The target is an MmcQ/YjbR family DNA-binding protein from Cellulomonas.

Target sequence: MATWEDVAAAVTALPDTAEPTPRRWTAHGRGLVWERPLRRSDHEALGPDAWPGEIVCVRTPDLDAKDALLASAPDVWFTTPHFHGYPAVLARLERLDADEAAEVVTDGWLSLVPRRTARAWLDAHPEVAPG

Starting nanobody, numbered sequentially: QVQLAESGGGLVQPGGSLRLSCSASGGIAIFKVAGWYRQAPGKQRELVASITLRLFEDTNYADSVKGRFTISRDNVEKRVYLEMNNLKPEDTAVYYCNARRYKKEYWGQGTQVTVSS

A model of the two together, with the target as the first chain:
């Protein structure tokens, strides 16, 4: 079960990140992970499935990664019509494992920073490379 | 639930070639690494080849297959392949696709490769 402190720690572990406003983090100046409460249109689309707890939105590397996350654990990961065609996915924070949060945030970060920065980071952190 | 599926196994003569293919329900984009393992009768399962699936494609091979086998990924078809050339009778085994995501490991059902005259 992840907390906002776990999300912040996951971002702080990565270079070239910032928190320009509370619970909104960037990588290389681009949106990486943020608090995203449901809006009126989201409630209309989700109906009884609307999560009453904390919701985190995380940038994914592409739409294929988004779809794979949605398929992997639909009780954790979800999307809305607002996010159709956009490479970001929503999570029910209280259902998200903290280690998984760190992994997904890192995946998004790798896709947002320059390729040489991503390569250098992966070389220095073999625990996220093939095991 | 994510499921892995292998294809491309079969019977081939020594010196022949086969290409194994692996796919995942929902696609392969969430995995950090994928690979091929094999198990011959009476032997333990052993790593054959692995490839990282993130931003970069770093590969690793068992010594027994270096120079003969090539692991690759196809971003369009969203598959991982094992190209097996110059096959030998000792390559006869059930070949399993394997993929990993943070704390979870996934296995396919296996595909038989038989190298015999």
């Amino acid at each position: 079960m992840a907390t906002w402190e776990d999300v912040a720690a996951a971002v702080t572990a990565l270079p070239d990140t910032a928190e320009p406003t509370p619970r909104r983090w960037t990588a290389h100046g681009r949106g990486l992970v943020w608090e995203r409460p449901l809006r009126r249109s989201d409630h209309e689309a989700l109906g009884p499935d609307a999560w009453p707890g904390e919701i985190v939105c995380v940038r994914t590397p592409d739409l294929d990664a988004k779809d794979a996350l949605l398929a992997s654990a639909p009780d954790v990961w979800f999307t809305t019509p607002h996010f159709h065609g956009y490479p970001a996915v929503l999570a029910r924070l209280e259902r998200l494992d903290a280690d998984e949060a760190a992994e997904v945030v890192t995946d998004g970060w790798l896709s947002l920073v320059p390729r040489r920065t991503a390569r250098a980071w992966l070389d220095a952190h073999p625990e996220v490379a093939p095991g | 639930q994510v499921q892995l599926a292998e294809s491309g196994g079969g019977l081939v003569q020594p010196g022949g070639s086969l290409r194994l293919s692996c796919s995942a329900s929902g696609g392969i984009a969430i995995f950090k690494v994928a690979g091929w393992y094999r198990q011959a009768p009476g032997k333990q399962r052993e790593l054959v080849a692995s490839i990282t699936l993130r931003l970069f494609e770093d590969t690793n091979y068992a010594d027994s297959v270096k120079g003969r086998f090539t692991i690759s990924r196809d971003n369009v078809e969203k598959r991982v392949y094992l190209e097996m050339n110059n096959l030998k009778p000792e390559d006869t085994a059930v070949y399993y696709c394997n993929a990993r995501r943070y704390k979870k490991e996934y296995w396919g059902q296996g595909t038989q490769v038989t190298v015999s005259s």

Nothing here was measured experimentally; both structures and binding effects are computational predictions.

## Round 1: F56L

The substitution modeled here was F56L, and it appeared to impair binding. In the binder's CDR2, Phe56 had rested against the target's helical residues Ala118, Arg119 and Leu122. Leucine reached only Arg119, which also lost its salt bridge to binder Asp58. The smaller side chain probably covered too little of the helix, and the starting design remained the reference.

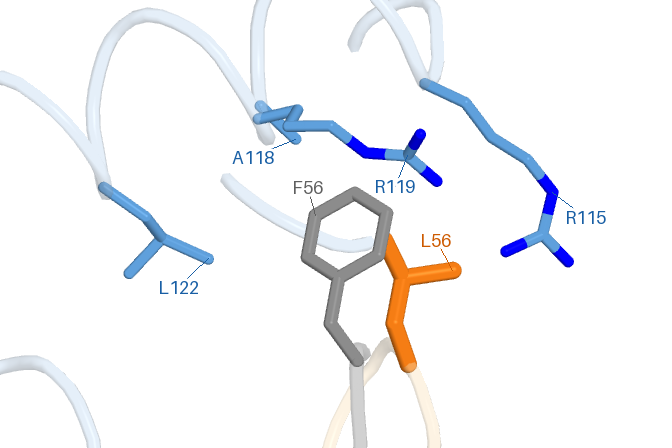
F56L beside target Arg115, Ala118, Arg119 and Leu122, with the old side chain gray, the new one orange and target residues blue. Here and below, any dashes link polar atoms that lie close in one sampled model; some don't hold up in repeat predictions, and the text doesn't count them.

## Round 2: A29K

If A29K were made, binding would probably be compromised. Ala29 in CDR1 had touched target Asp64 and Ala65. Lysine kept the first contact and formed a salt bridge with target Asp62, but binder Ile30 lost target Leu69. That lost packing may have outweighed the new polar contacts.

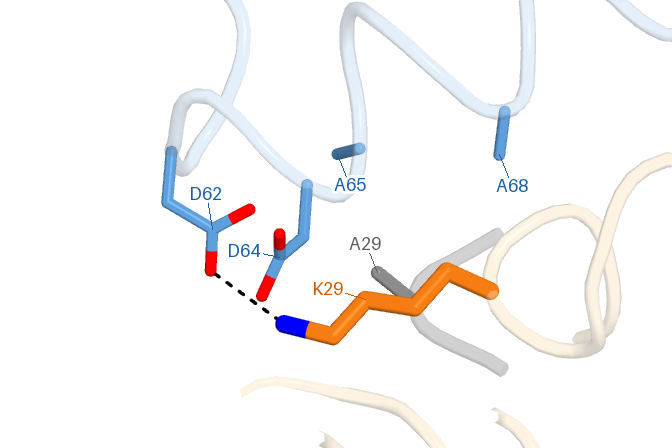
A29K near target Asp62, Asp64 and Ala65.

## Round 3: A29G, R54I, L55I

With A29G, R54I and L55I, the predicted interaction was reinforced, and this became the reference. Binder position 54 traded a salt bridge with target Asp107 for packing against Asp107 and Leu110, while position 55 moved from target Arg115 to Leu110 and Ser111. Binder Gly29 only grazed the surface. Hydrophobic contact around Leu110 plausibly helped, though no substitution was tested alone.

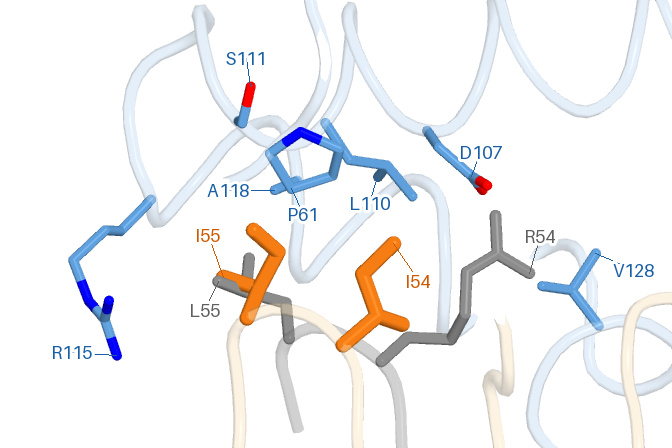
R54I and L55I with target Asp107, Leu110, Ser111 and Arg115.

## Round 4: F56Q

Modeling F56Q suggested impaired binding. The binder's phenylalanine had spanned target Arg115, Ala118, Arg119 and Leu122, whereas glutamine only brushed the two arginines. Binder Asp58 again lost its salt bridge. A flexible polar side chain seemed a poor replacement for the broad ring.

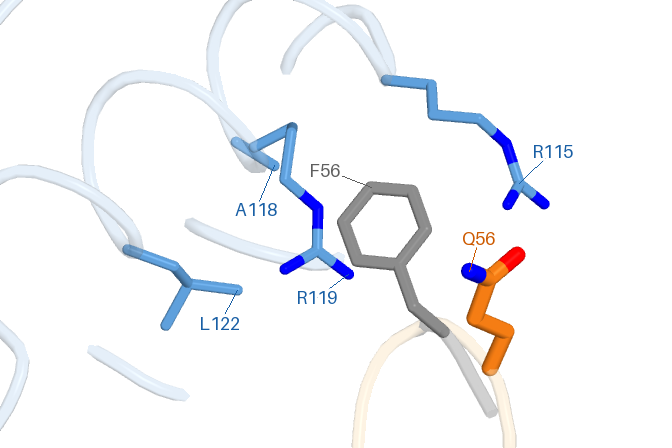
F56Q beside target Arg115, Ala118, Arg119 and Leu122.

## Round 5: K32H

If K32H were made, binding would probably be improved. In CDR1, histidine replaced lysine's salt bridge to target Asp107 with a hydrogen bond and stayed against target Val128. Binder Arg100 also left target Pro130 to hydrogen-bond with the Glu127 backbone. The compact ring may have suited this partly polar site better, and K32H joined the reference.

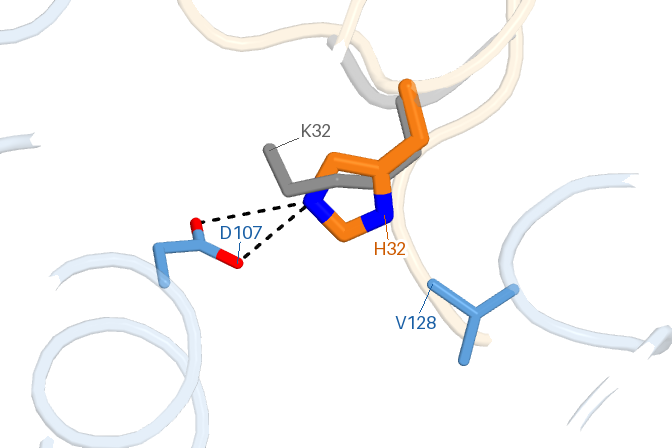
K32H with target Asp107 and Val128.

## Round 6: Y102L

Y102L undermined the computed interaction. Tyr102 in CDR3 had packed against target Glu103, Asp107 and Val128, hydrogen-bonding to Asp107 and the Glu103 backbone. Leucine retained only the Glu103 packing, presumably because it lacked tyrosine's reach and polar group.

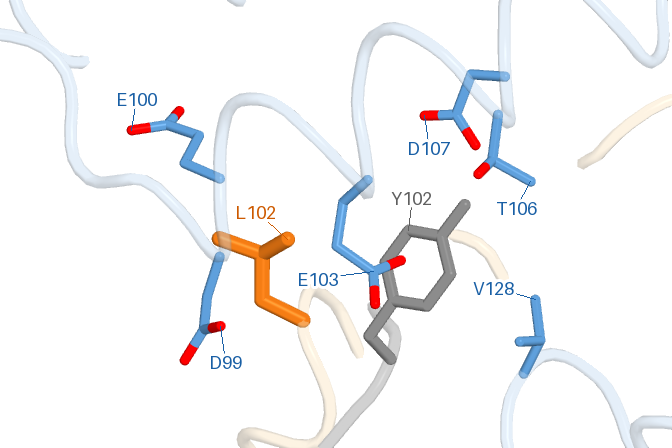
Y102L near target Glu103, Asp107 and Val128.

## Round 7: G29D, I55Y, Y102R

This round modeled G29D, I55Y and Y102R, which appeared to impair binding severely. In the reference, binder Gly29 lay near target Asp64, binder Ile55 against Leu110, and binder Tyr102 against Asp107. The variant could not be placed reliably, so no new contacts could explain the loss.

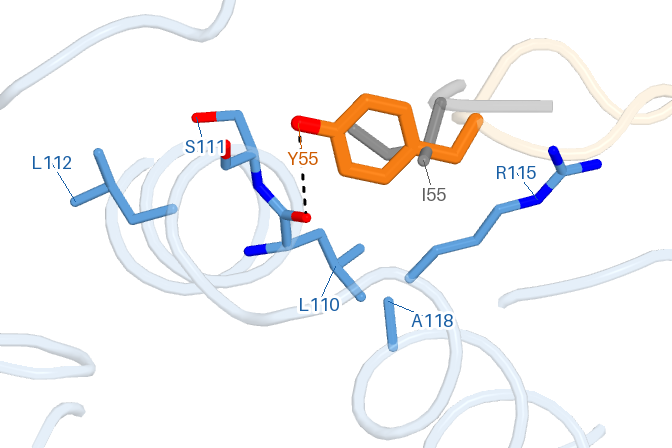
I55Y near target Leu110, Ser111, Arg115 and Ala118.

## Round 8: G29F, F56Y, R100K

If G29F, F56Y and R100K were combined, binding would probably be badly compromised. Binder Phe29 found no stable partner, and Tyr56 kept only target Arg119 from the old ring's patch. Binder Lys100 skimmed target Pro130 without arginine's bond to Glu127. The salt bridges from binder Asp58 to target Arg119 and binder Lys78 to target Asp67 also disappeared. No single substitution could be blamed.

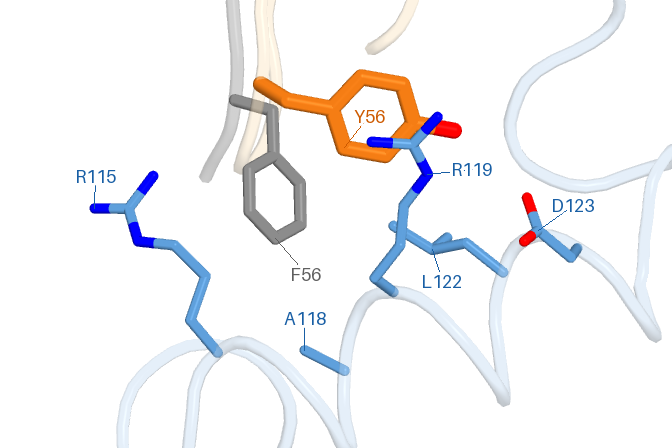
F56Y beside target Arg115, Ala118, Arg119 and Leu122.

## Round 9: I55Y

Due to I55Y alone, the predicted interaction was greatly undermined. Isoleucine had sat on target Leu110 and Ser111; tyrosine instead lay against Arg115 and Ala118 and hydrogen-bonded to the Arg115 backbone. Binder Phe56 lost those same two residues, suggesting that its bulkier neighbor had crowded it out.

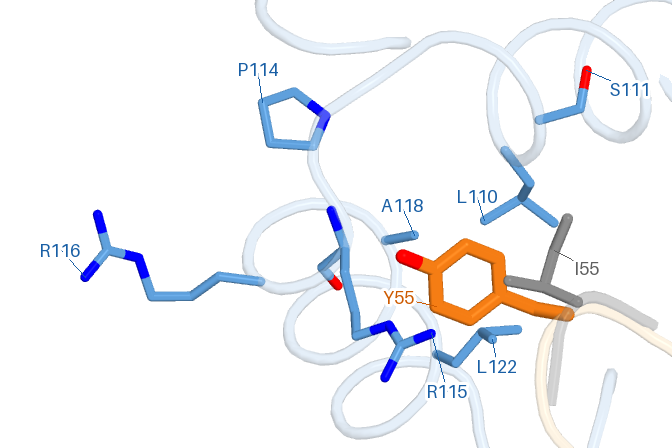
I55Y with target Leu110, Ser111, Arg115 and Ala118.

## Round 10: G27S, R100E, Y102L

Modeled together, G27S, R100E and Y102L appeared to weaken binding sharply. Binder Gly27 had made little contact, but Arg100 and Tyr102 had both hydrogen-bonded to the target backbone. No trustworthy bound structure emerged. Y102L had been unfavorable alone, and the added glutamate may have been repelled by this acidic region.

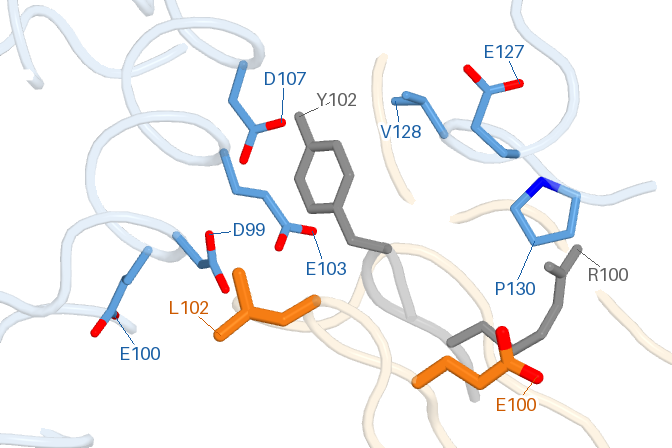
Y102L and R100E near target Glu103, Asp107, Glu127 and Pro130.

## Round 11: I54A, F56H, D58E

With I54A, F56H and D58E, binding would probably be much weaker. In the current reference, binder Ile54 touched target Pro61, while binder Phe56 and Asp58 both engaged target Arg119. Changing so much of CDR2 may have removed an anchor, but the variant's placement was too uncertain to tell.

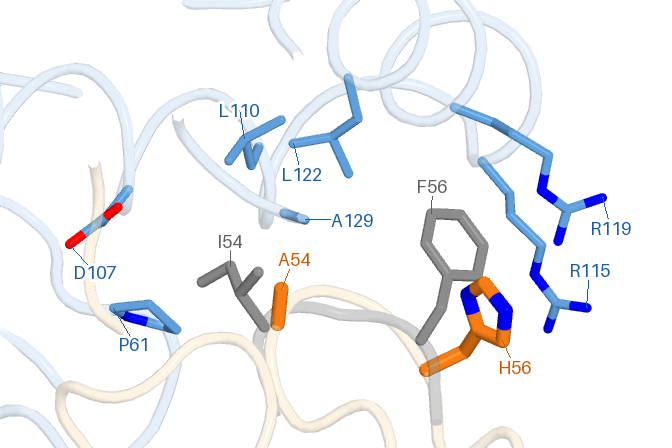
F56H and I54A near target Pro61, Leu110, Arg119 and Leu122.

## Round 12: G26S

G26S left the predicted interaction essentially undisturbed. Gly26 in CDR1 had only skirted target Asp67, Ala68 and Ala71, whereas serine settled against Ala71 and Ser72. This peripheral contact apparently added little, and the substitution was not carried forward.

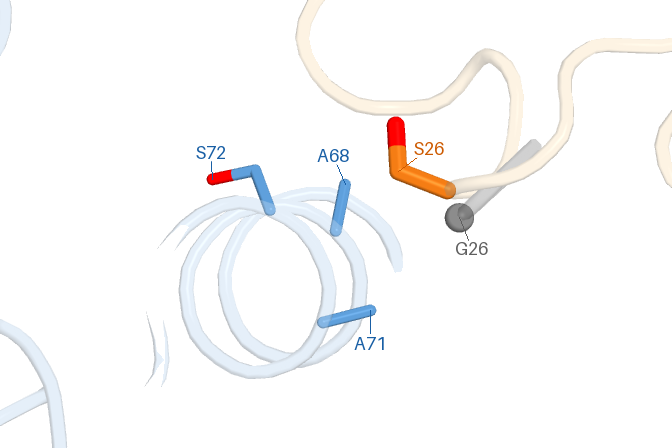
G26S beside target Ala68, Ala71 and Ser72.

## Round 13: G27I, V33L, R101S

Here the model carried G27I, V33L and R101S, and binding appeared heavily impaired. Binder Gly27 had been near target Ala68, binder Val33 against Ala129, and binder Arg101 salt-bridged to Asp107. Serine could not supply that charge, but without a dependable structure the cause stayed unresolved.

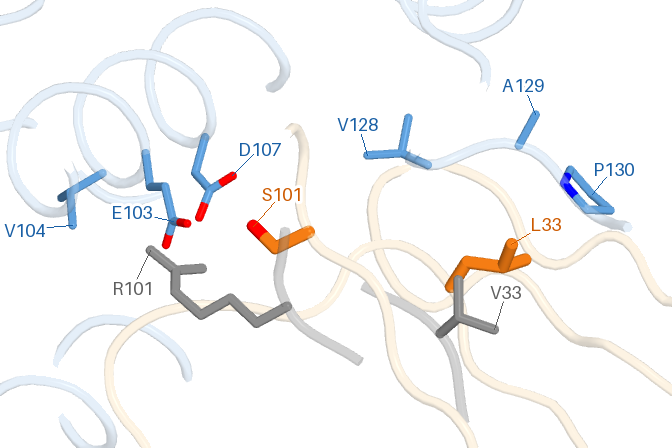
V33L and R101S near target Asp107, Ala129 and Pro130.

## Round 14: R100D

If R100D were made, binding would probably suffer. Arg100 in CDR3 had hydrogen-bonded to the backbone of target Glu127, while aspartate rested on Pro130. The shorter, negative side chain likely suited the area less well, even though binder His32 gained contacts with target Val128 and Ala129.

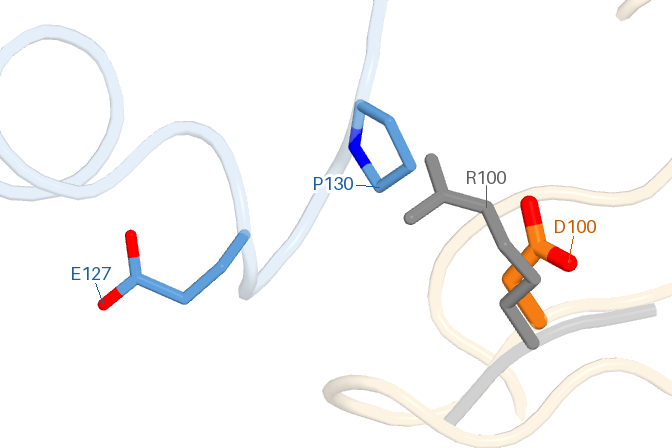
R100D with target Glu127 and Pro130.

## Round 15: R101M

Due to R101M, the computed interaction was weakened. Binder Arg101 had paired with target Asp107, but neutral methionine made no lasting contact. Neighboring Arg100 also lost its bond to target Glu127. Positive charge here seemed to help hold CDR3 against the acidic helix.

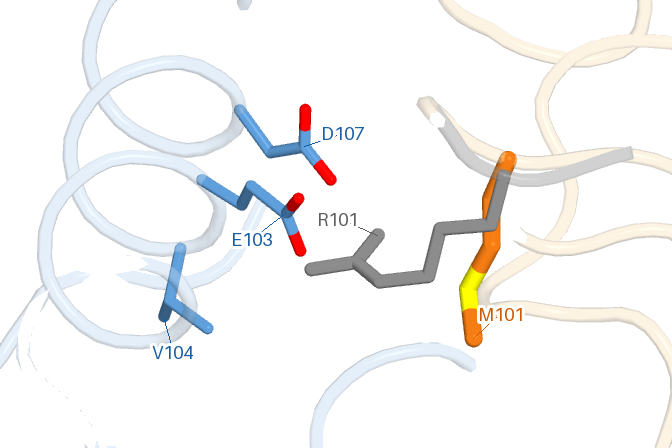
R101M near target Glu103, Val104 and Asp107.

## Round 16: D58W

When modeled, D58W appeared to impair binding. Tryptophan preserved this CDR2 position's contact with target Gly131 but gave up the salt bridge to Arg119. Extra bulk apparently could not replace the charge pair.

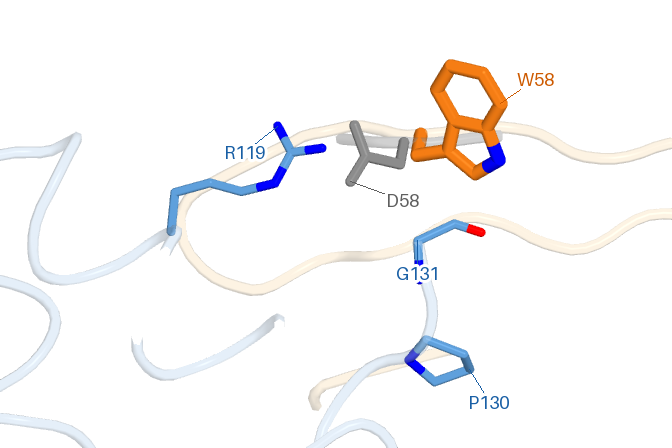
D58W beside target Arg119, Pro130 and Gly131.

## Round 17: I54K, I55L, Y102H

If I54K, I55L and Y102H were made, binding would probably be severely compromised. Binder Lys54 exchanged packing on target Pro61 for a salt bridge with Asp62. Binder Leu55 kept target Leu110, lost Ser111 and hydrogen-bonded through its backbone to Arg115, while binder His102 preserved both of tyrosine's hydrogen bonds. Elsewhere, binder Phe56 lost target Ala118 and binder Arg100 lost target Glu127. These mixed changes did not readily explain so large a drop.

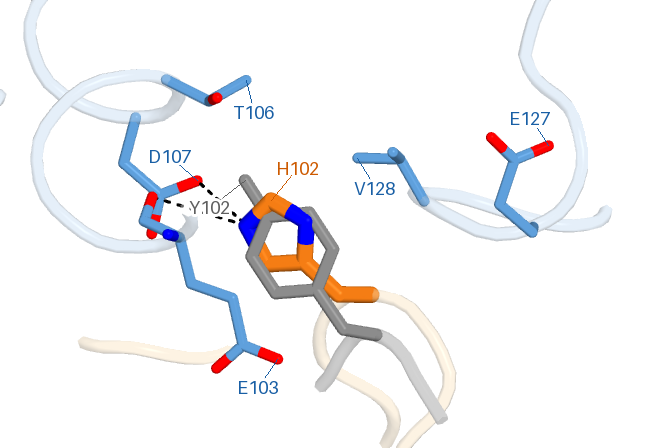
Y102H with target Glu103, Thr106, Asp107 and Val128.

## The resulting design

The best design overall was the reference from round 5, carrying A29G, K32H, R54I and L55I. It was predicted to bind far better than the starting nanobody, with a confidently modeled interface.

Final sequence: QVQLAESGGGLVQPGGSLRLSCSASGGIGIFHVAGWYRQAPGKQRELVASITLIIFEDTNYADSVKGRFTISRDNVEKRVYLEMNNLKPEDTAVYYCNARRYKKEYWGQGTQVTVSS

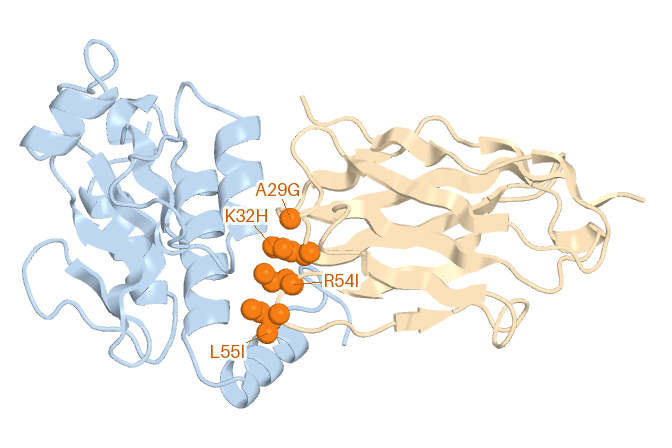
The whole final complex, with the target pale blue, the binder pale orange and side chains that differ from the start as orange spheres.

In the binder's CDR2, the predictions favored compact hydrophobic side chains at 54 and 55, facing target Pro61, Leu110 and Ser111, although those isoleucines arrived together with Gly29. They also favored phenylalanine at 56 across the target helix from Arg115 to Leu122, and aspartate at 58 to pair with Arg119.

Around target Asp107, the preferred binder residues combined hydrogen bonding, packing and charge: histidine at 32, arginine at 101 and tyrosine at 102, with arginine at 100 reaching the target's Glu127 backbone. Binder position 26 tolerated serine. The predictions argued against tyrosine at 55, leucine or glutamine at 56, leucine at 102, lysine at 29, and removing or reversing the charges at 58, 100 and 101.